# Minibinder design review: ABM domain-containing protein

The target is an ABM domain-containing protein.

Target sequence: MIAVIMHFRTKPDKTERFVELATQLQADVRANEPDTLHFQILRSPEDPNVFAFYETFRDRAAQKAHAQMPYHVAMSDEGWSCIDGDVDIRSFDLLGEPHVKGVHA

Starting binder sequence: GFFALLRSPALKELLAARRKRYSGSPLIGALITEYQRLVALARVALEDEDDLQRAIEYMQQVARVYSALERAVEEEEARR

Structure prediction before any mutation:
């Protein structure tokens, strides 16, 4: 299993538009991609223009499929235009089996 | 993720239009060429070589070149 974590900043005048795009992408991924195990947009509590994507995939094939989804490709130009400066992208292997905790686990 | 950018037909059209519109700027032309080269390398690394780490490294360079291109276009428009 693979994790990809992206950390970046938005242009201040594009931040709310970016939130709209990212939350729509999150909904589409959750509805359509059973092998994208987690897909979550995160916002910094300290800087409202700083975000991260938290993404996990069953395998490399799942990651490649996610990158090619029509709804993802369709939003990518506008989504990218909201980004201000560099992006930090890092990948990780999960150590051991993933675990989802219940409310009182 | 940013990897969807590797397949954007709209971005390809935008870059072609910018190359034509800013043909008098060697800097903009060079940045478009470098952007297209890095996108091609990222796509090969991701899809053909199955090498996520190299694809990530190229994509980070794509982001830097795209930011430089955006600044160069803005500066050229300010002169017009």
């Amino acid at each position: 299993m693979i994790a990809v974590i992206m950390h970046f900043r938005t242009k201040p005048d594009k931040t709310e538009r970016f939130v709209e795009l990212a939350t729509q992408l999150q909904a589409d991924v959750r509805a359509n991609e059973p092998d994208t195990l987690h897909f979550q947009i995160l916002r910094s509590p300290e800087d409202p223009n700083v975000f991260a994507f938290y993404e996990t995939f069953r395998d490399r094939a799942a990651q490649k499929a996610h990158a090619q989804m029509p709804y993802h490709v369709a939003m990518s130009d506008e989504g990218w235009s909201c980004i201000d400066g560099d992006v930090d992208i890092r990948s990780f292997d999960l150590l051991g089996e993933p675990h989802v905790k219940g409310v009182h686990a | 993720g940013f990897f969807a950018l590797l397949r954007s037909p709209a971005l390809k059209e935008l870059l072609a239009a910018r190359r034509k519109r800013y043909s008098g700027s060697p800097l903009i032309g060079a940045l478009i060429t470098e952007y297209q080269r890095l996108v091609a390398l990222a796509r090969v690394a991701l899809e053909d070589e199955d090498d996520l780490q190299r694809a990530i490294e190229y994509m980070q360079q794509v982001a830097r070149v795209y930011s430089a291109l955006e600044r160069a276009v803005e500066e050229e428009e300010a002169r017009r």

All structures and binding changes described here are computational predictions, not measurements.

## 1. D50W

The predicted grip of the D50W variant on the target loosens sharply. In the starting design, binder loop residue D50 forms salt bridges with target R60 and K64. The variant cannot be placed reliably on the target, so the cause is uncertain, but a bulky indole may fit poorly beside these charged side chains. The starting design remains the incumbent.

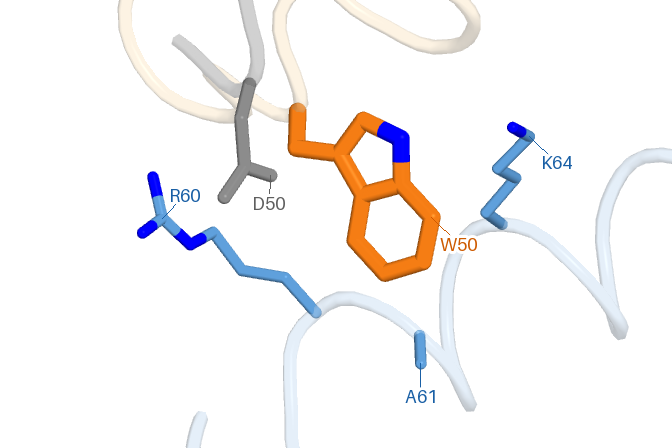
Binder mutation D50W, with the old side chain in gray, the new one in orange, and target R60, A61 and K64 in blue. Here and below, any dashes link polar atoms that lie close in one sampled model; a bond that most other predictions lack is treated as absent in the text.

## 2. I56L

For binding to the target, I56L is predicted to be harmful. I56, in binder helix 4, rests against target strand residues I89 and S91. Leucine keeps the size and hydrophobicity but moves the branch point, which suggests that shape matters here, although no dependable complex emerges to confirm it. I56 stays.

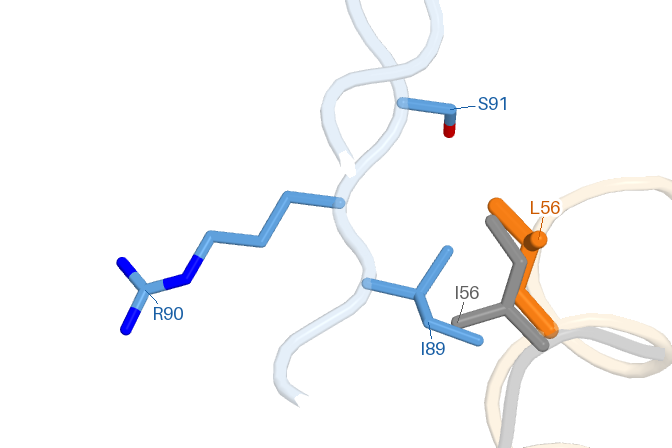
Binder mutation I56L with target I89, R90 and S91.

## 3. L11H+L52S

What L11H+L52S does to modelled binding is weaken it greatly. In the incumbent, L11 in helix 2 makes a backbone hydrogen bond to target D77, and L52 in helix 4 lies against target R60 and S91. Replacing two leucines with polar residues may cost hydrophobic packing, but the variant's placement is uncertain and neither mutation can be blamed alone. Both are dropped.

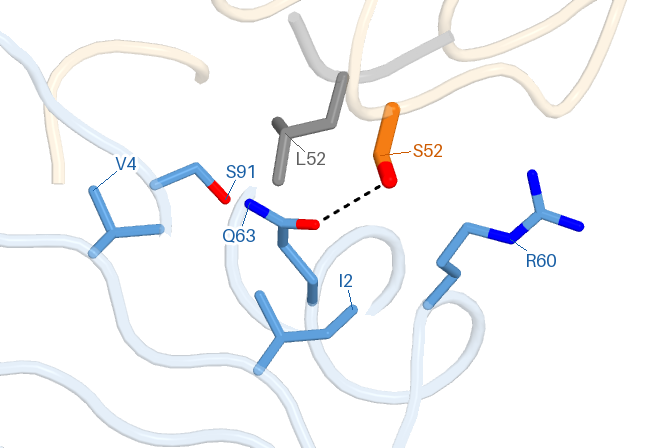
Binder mutation L52S with target I2, V4, R60, Q63 and S91.

## 4. I56M

Should I56M be adopted, the target is expected to be held more weakly. As with leucine, there is no trustworthy structure to show what becomes of the contacts with target I89 and S91. With both hydrophobic substitutes falling short, this strand surface appears to prefer compact, beta-branched isoleucine, which the incumbent keeps.

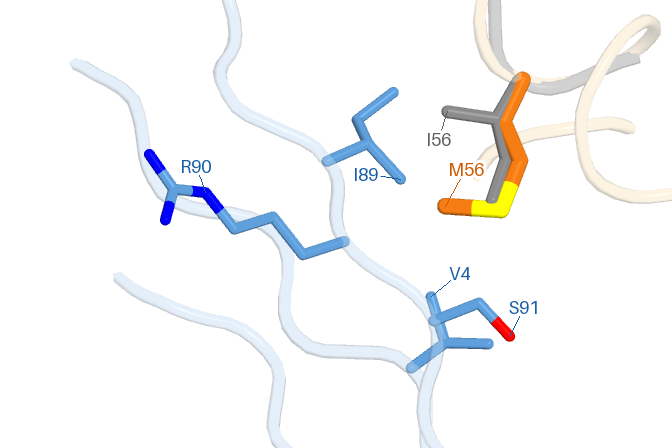
Binder mutation I56M with target V4, I89, R90 and S91.

## 5. Q53F

The computed grip of the Q53F variant neither tightens nor loosens. Q53 in binder helix 4 only grazes target S91, and phenylalanine finds no lasting partner, consistent with a peripheral position. Binder S67 gains a hydrogen bond to the backbone of target G85 without evident benefit. The incumbent stands.

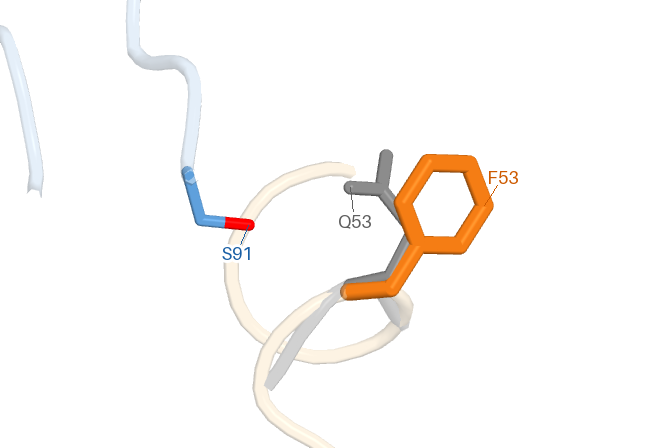
Binder mutation Q53F with target S91.

## 6. F2P

For predicted binding, F2P is highly beneficial. F2, at the start of binder helix 1, contacts a hydrophobic patch of target M6, W80, I83, V87 and I89. Proline retains M6, W80 and I89, and binder M59 now also reaches target I89.

The shorter reach of proline does not itself explain the gain. Its rigid ring suits the first turn of a helix, and its smaller size may let the binder settle more closely. This variant becomes the incumbent.

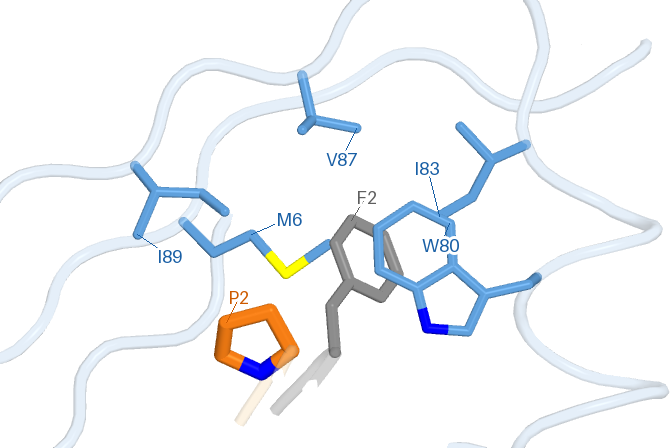
Binder mutation F2P with target M6, W80, I83, V87 and I89.

## 7. L14R+L46F

What L14R+L46F does to predicted binding is strengthen it. L14 in binder helix 2 has no persistent target contact, whereas arginine forms a salt bridge with target D77. In binder helix 3, F46 keeps the backbone hydrogen bond that L46 makes to target R60 and adds packing along target R60, Q63, K64 and A67. The carbon portions of these helix side chains offer a plausible bed for an aromatic ring.

Binder A4, E47 and L52 gain contacts with target A67, K64 and Q63, respectively, while binder L52, M59 and Y66 lose theirs with target R60, I89 and W80. Both mutations enter the incumbent, their separate contributions unresolved by this variant.

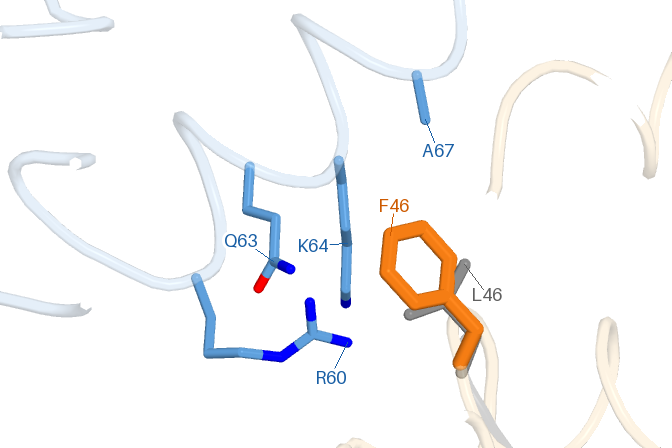
Binder mutation L46F with target R60, Q63, K64 and A67.

## 8. R14H

With R14H, the target is predicted to be held about equally tightly. The shorter, mostly neutral histidine gives up the salt bridge and only brushes target D77, while binder E70 gains a salt bridge with target K11. Either the D77 bridge contributes little, which would point to F46 in the previous pair, or the new bridge compensates. R14 stays.

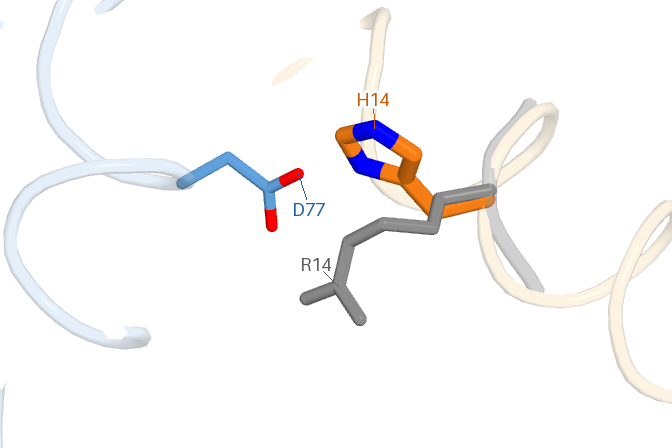
Binder mutation R14H with target D77.

## 9. A4Y

The modelled grip of the A4Y variant loosens. A4 in binder helix 1 nestles against target A67, H72 and V73. Tyrosine keeps H72 but otherwise turns to target S76 and W80, hydrogen bonding to the S76 backbone and to W80.

Binder Y66 gains contact with target W80, but binder M59 loses it and binder R7 leaves target V73. The large ring seems to disturb its neighbors more than its new bonds repay. A4 is retained.

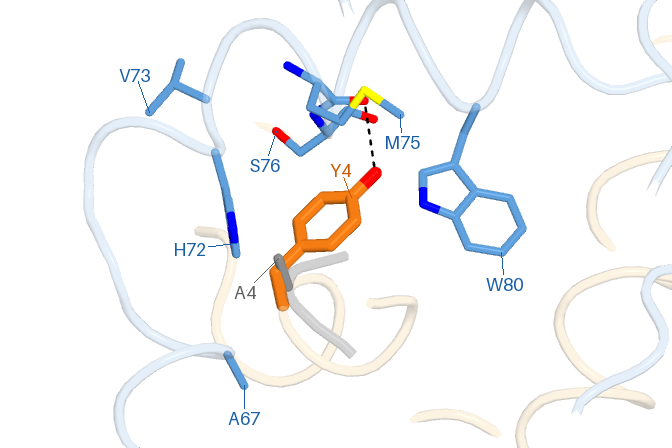
Binder mutation A4Y with target A67, H72, V73, S76 and W80.

## 10. G1S

For binding to the target, G1S is computed to be inconsequential. The backbone of binder G1 hydrogen bonds to target E55, H66 and H72. Serine keeps the E55 and H72 bonds and leans against both histidines, suggesting that the main chain does most of the work here. Elsewhere, binder R64 gains a salt bridge with target D86 and binder A4 loses target V73. The incumbent keeps G1.

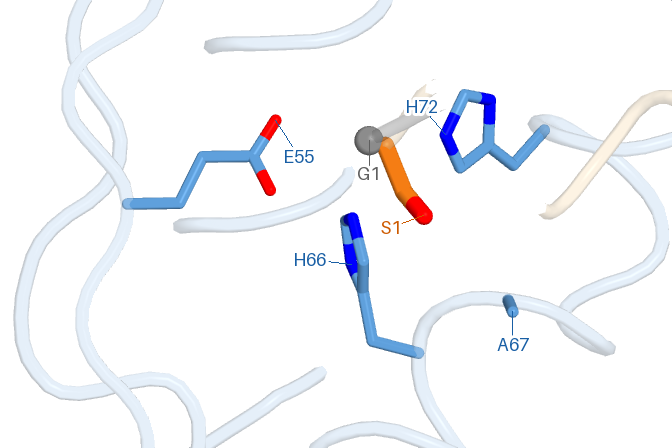
Binder mutation G1S with target E55, H66, A67 and H72.

## 11. R64G+E70D

What R64G+E70D does to computed binding is strengthen it. Both positions lie in binder helix 4. Glycine gives up most of the contact R64 makes with target D86, while D70 forms a salt bridge with target K11, which E70 scarcely reaches in the incumbent.

Between them, binder Y66 gains hydrogen bonds to the side chain and backbone of target D77 and settles against target W80. The helix may be seating better, though neither mutation can claim that alone. Both are carried forward.

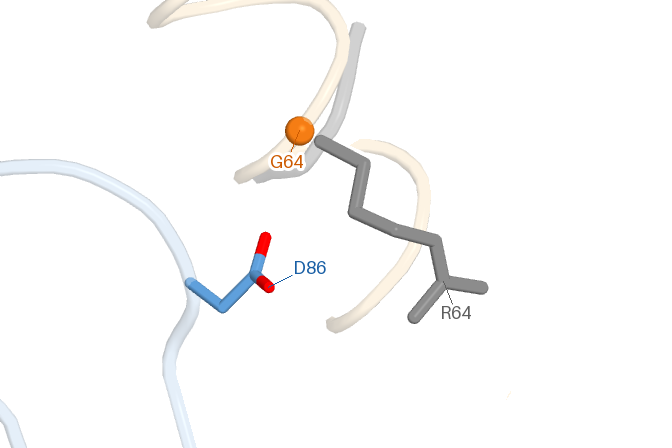
Binder mutation R64G with target D86.

## 12. A4L

Should A4L be adopted, the target is expected to be held far more weakly. Leucine keeps target H72 but trades A67 and V73 for S76. Binder G1 loses its hydrogen bond to target H66, and binder P2 and L5 lose target W80 and D77, respectively. New contacts from binder S8 and S67 do not make up the difference. As with tyrosine, a larger side chain appears to dislodge the binder's N-terminal end, so A4 stays.

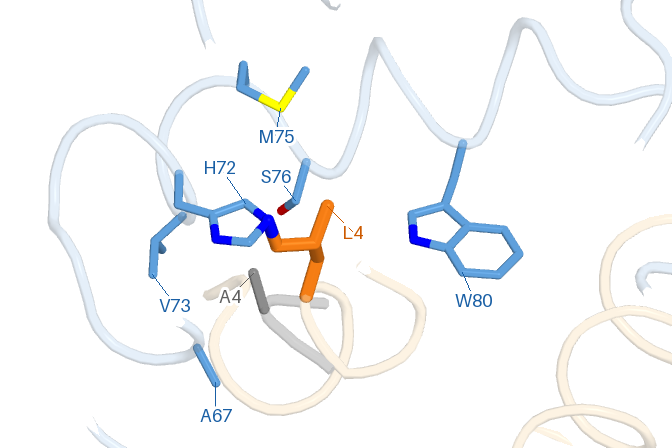
Binder mutation A4L with target A67, H72, V73 and S76.

## 13. Y35L

The predicted grip of the Y35L variant tightens. Neither residue at this position in binder helix 3 keeps contact with the target, so direct interactions do not explain the result. Binder L52 gains contact with target R60 and binder S67 with target G85, perhaps through altered packing among the binder's helices. Y35L joins the incumbent.

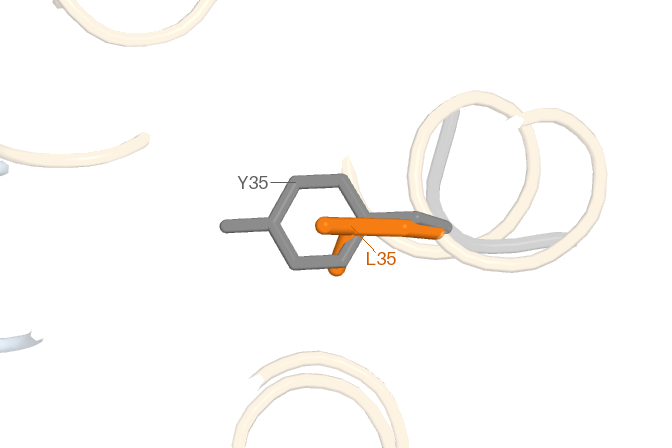
Binder mutation Y35L, with no target residue close enough to be drawn.

## 14. L5S+F46L

For modelled binding, L5S+F46L is harmful. L5 in binder helix 1 lies against target D77 and W80, whereas serine offers only a hydrogen bond to W80. At binder position 46, leucine merely skims target R60, Q63 and K64, and binder A4, E47 and L52 also lose contacts along that target helix. Both mutations remove nonpolar surface, so either or both could be responsible. Neither is kept.

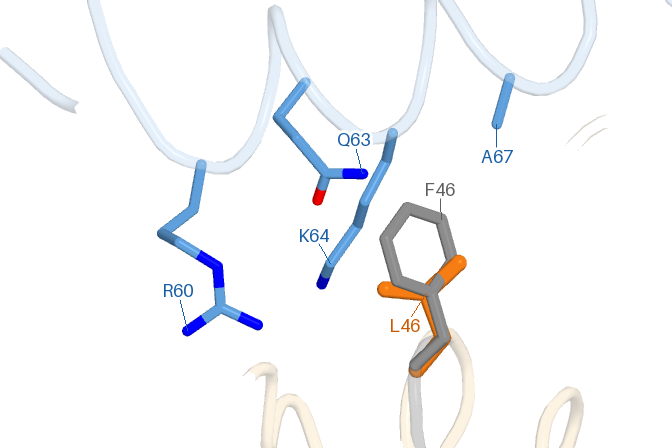
Binder mutation F46L with target R60, Q63, K64 and A67.

## 15. L5K

What L5K does to predicted binding is weaken it. Lysine forms a salt bridge with target D77 and still contacts W80, but binder Y66 loses its hydrogen bond to the backbone of target S81. The bridge may not repay the cost of partly burying a charge where leucine sits. The incumbent is unchanged.

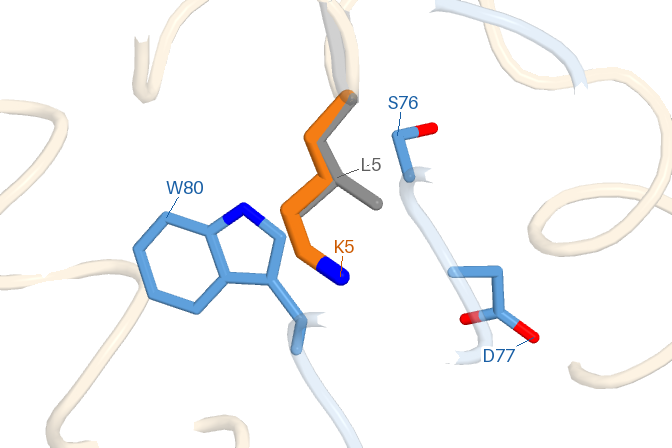
Binder mutation L5K with target S76, D77 and W80.

## 16. D50Q

Should D50Q be adopted, the target is predicted to be held about as tightly. Glutamine replaces the salt bridges to target R60 and K64 with a backbone hydrogen bond to R60, while binder F46 loses its hold on that arginine. The charge therefore seems dispensable in this incumbent, and the D50W penalty may owe more to bulk, although that variant has a different background. D50 stays.

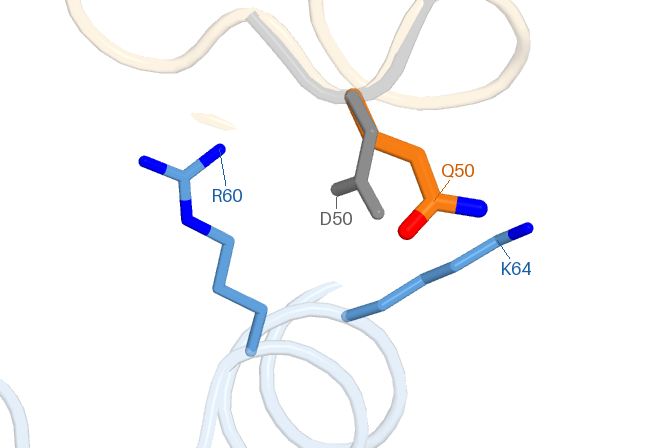
Binder mutation D50Q with target R60 and K64.

## 17. F3W+F46R

The computed grip of the F3W+F46R variant loosens. Position 3 in binder helix 1 has only glancing contact with target Q63 and A67, whichever ring it carries. Binder R46 exchanges the broad packing of phenylalanine for a hydrogen bond to target Q63. Binder E47 also loses target K64, and binder L52 loses target Q63 and S91. The contacts make F46R the likelier cause, though it is not tested alone. Both mutations are dropped.

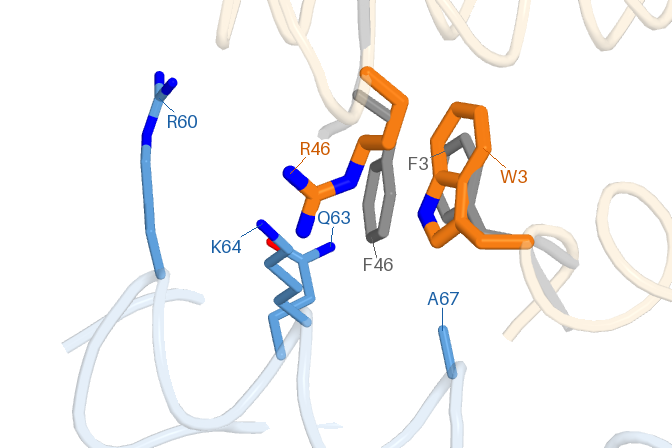
Binder mutations F3W+F46R with target R60, Q63, K64 and A67.

## 18. L5H

For binding to the target, L5H is predicted to be harmful. Histidine touches target S76, D77 and W80 and hydrogen bonds to D77. Binder A10 gains contact with that aspartate as binder L11 loses it, and binder Y66 again loses its bond to the target S81 backbone. A polar interaction seems a poor substitute for leucine beside target W80, and L5 stays.

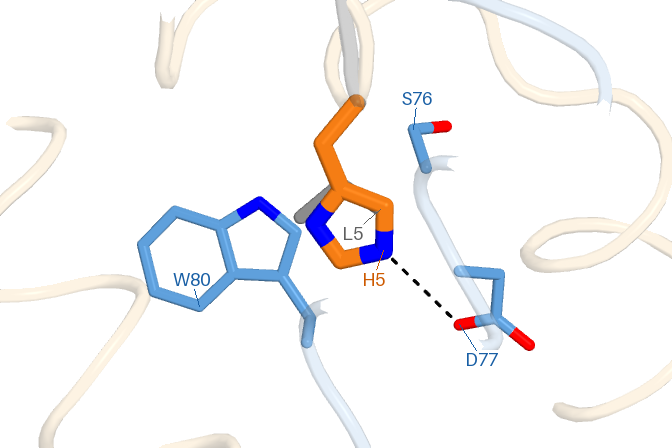
Binder mutation L5H with target S76, D77 and W80.

## The best design and what the target wants

The highest-ranked variant carries F2P+L14R+Y35L+L46F+R64G+E70D. It is predicted to bind far better than the start, with a confidently modelled interface.

Final binder sequence: GPFALLRSPALKERLAARRKRYSGSPLIGALITELQRLVALARVAFEDEDDLQRAIEYMQQVAGVYSALDRAVEEEEARR

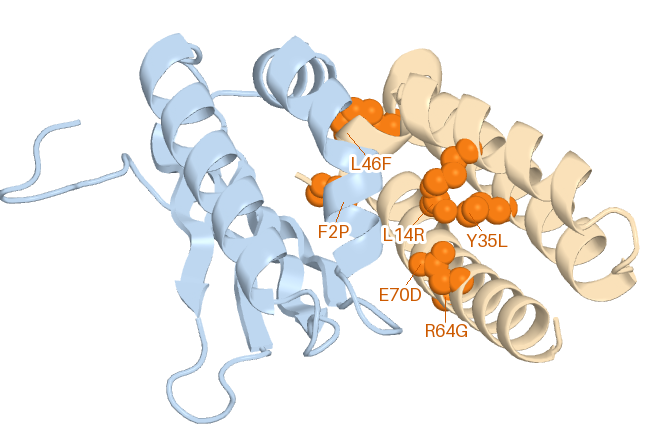
The whole final complex, with the target in pale blue, the binder in pale orange and side chains that differ from the start as orange spheres.

The predictions favor a compact binder N-terminus: a backbone at position 1 that bonds to target E55 and H72, proline at 2 against target M6 and I89, alanine at 4 against target A67, H72 and V73, and leucine at 5 beside target W80.

Along the target helix from R60 to A67, they favor phenylalanine at binder position 46, though that evidence comes from paired mutations. On target I89 and S91, they favor isoleucine at binder position 56. Binder M59, A63 and Y66 cover target W80 but are not varied. R64G+E70D helps as a pair, and L35 appears to help indirectly. The salt bridges of binder R14 and D50 can each be given up with little predicted change.

The predictions argue against large side chains at binder position 4, tryptophan at 50, leucine or methionine at 56, and polar or charged residues at 5 and probably 46, even when they add a hydrogen bond or salt bridge.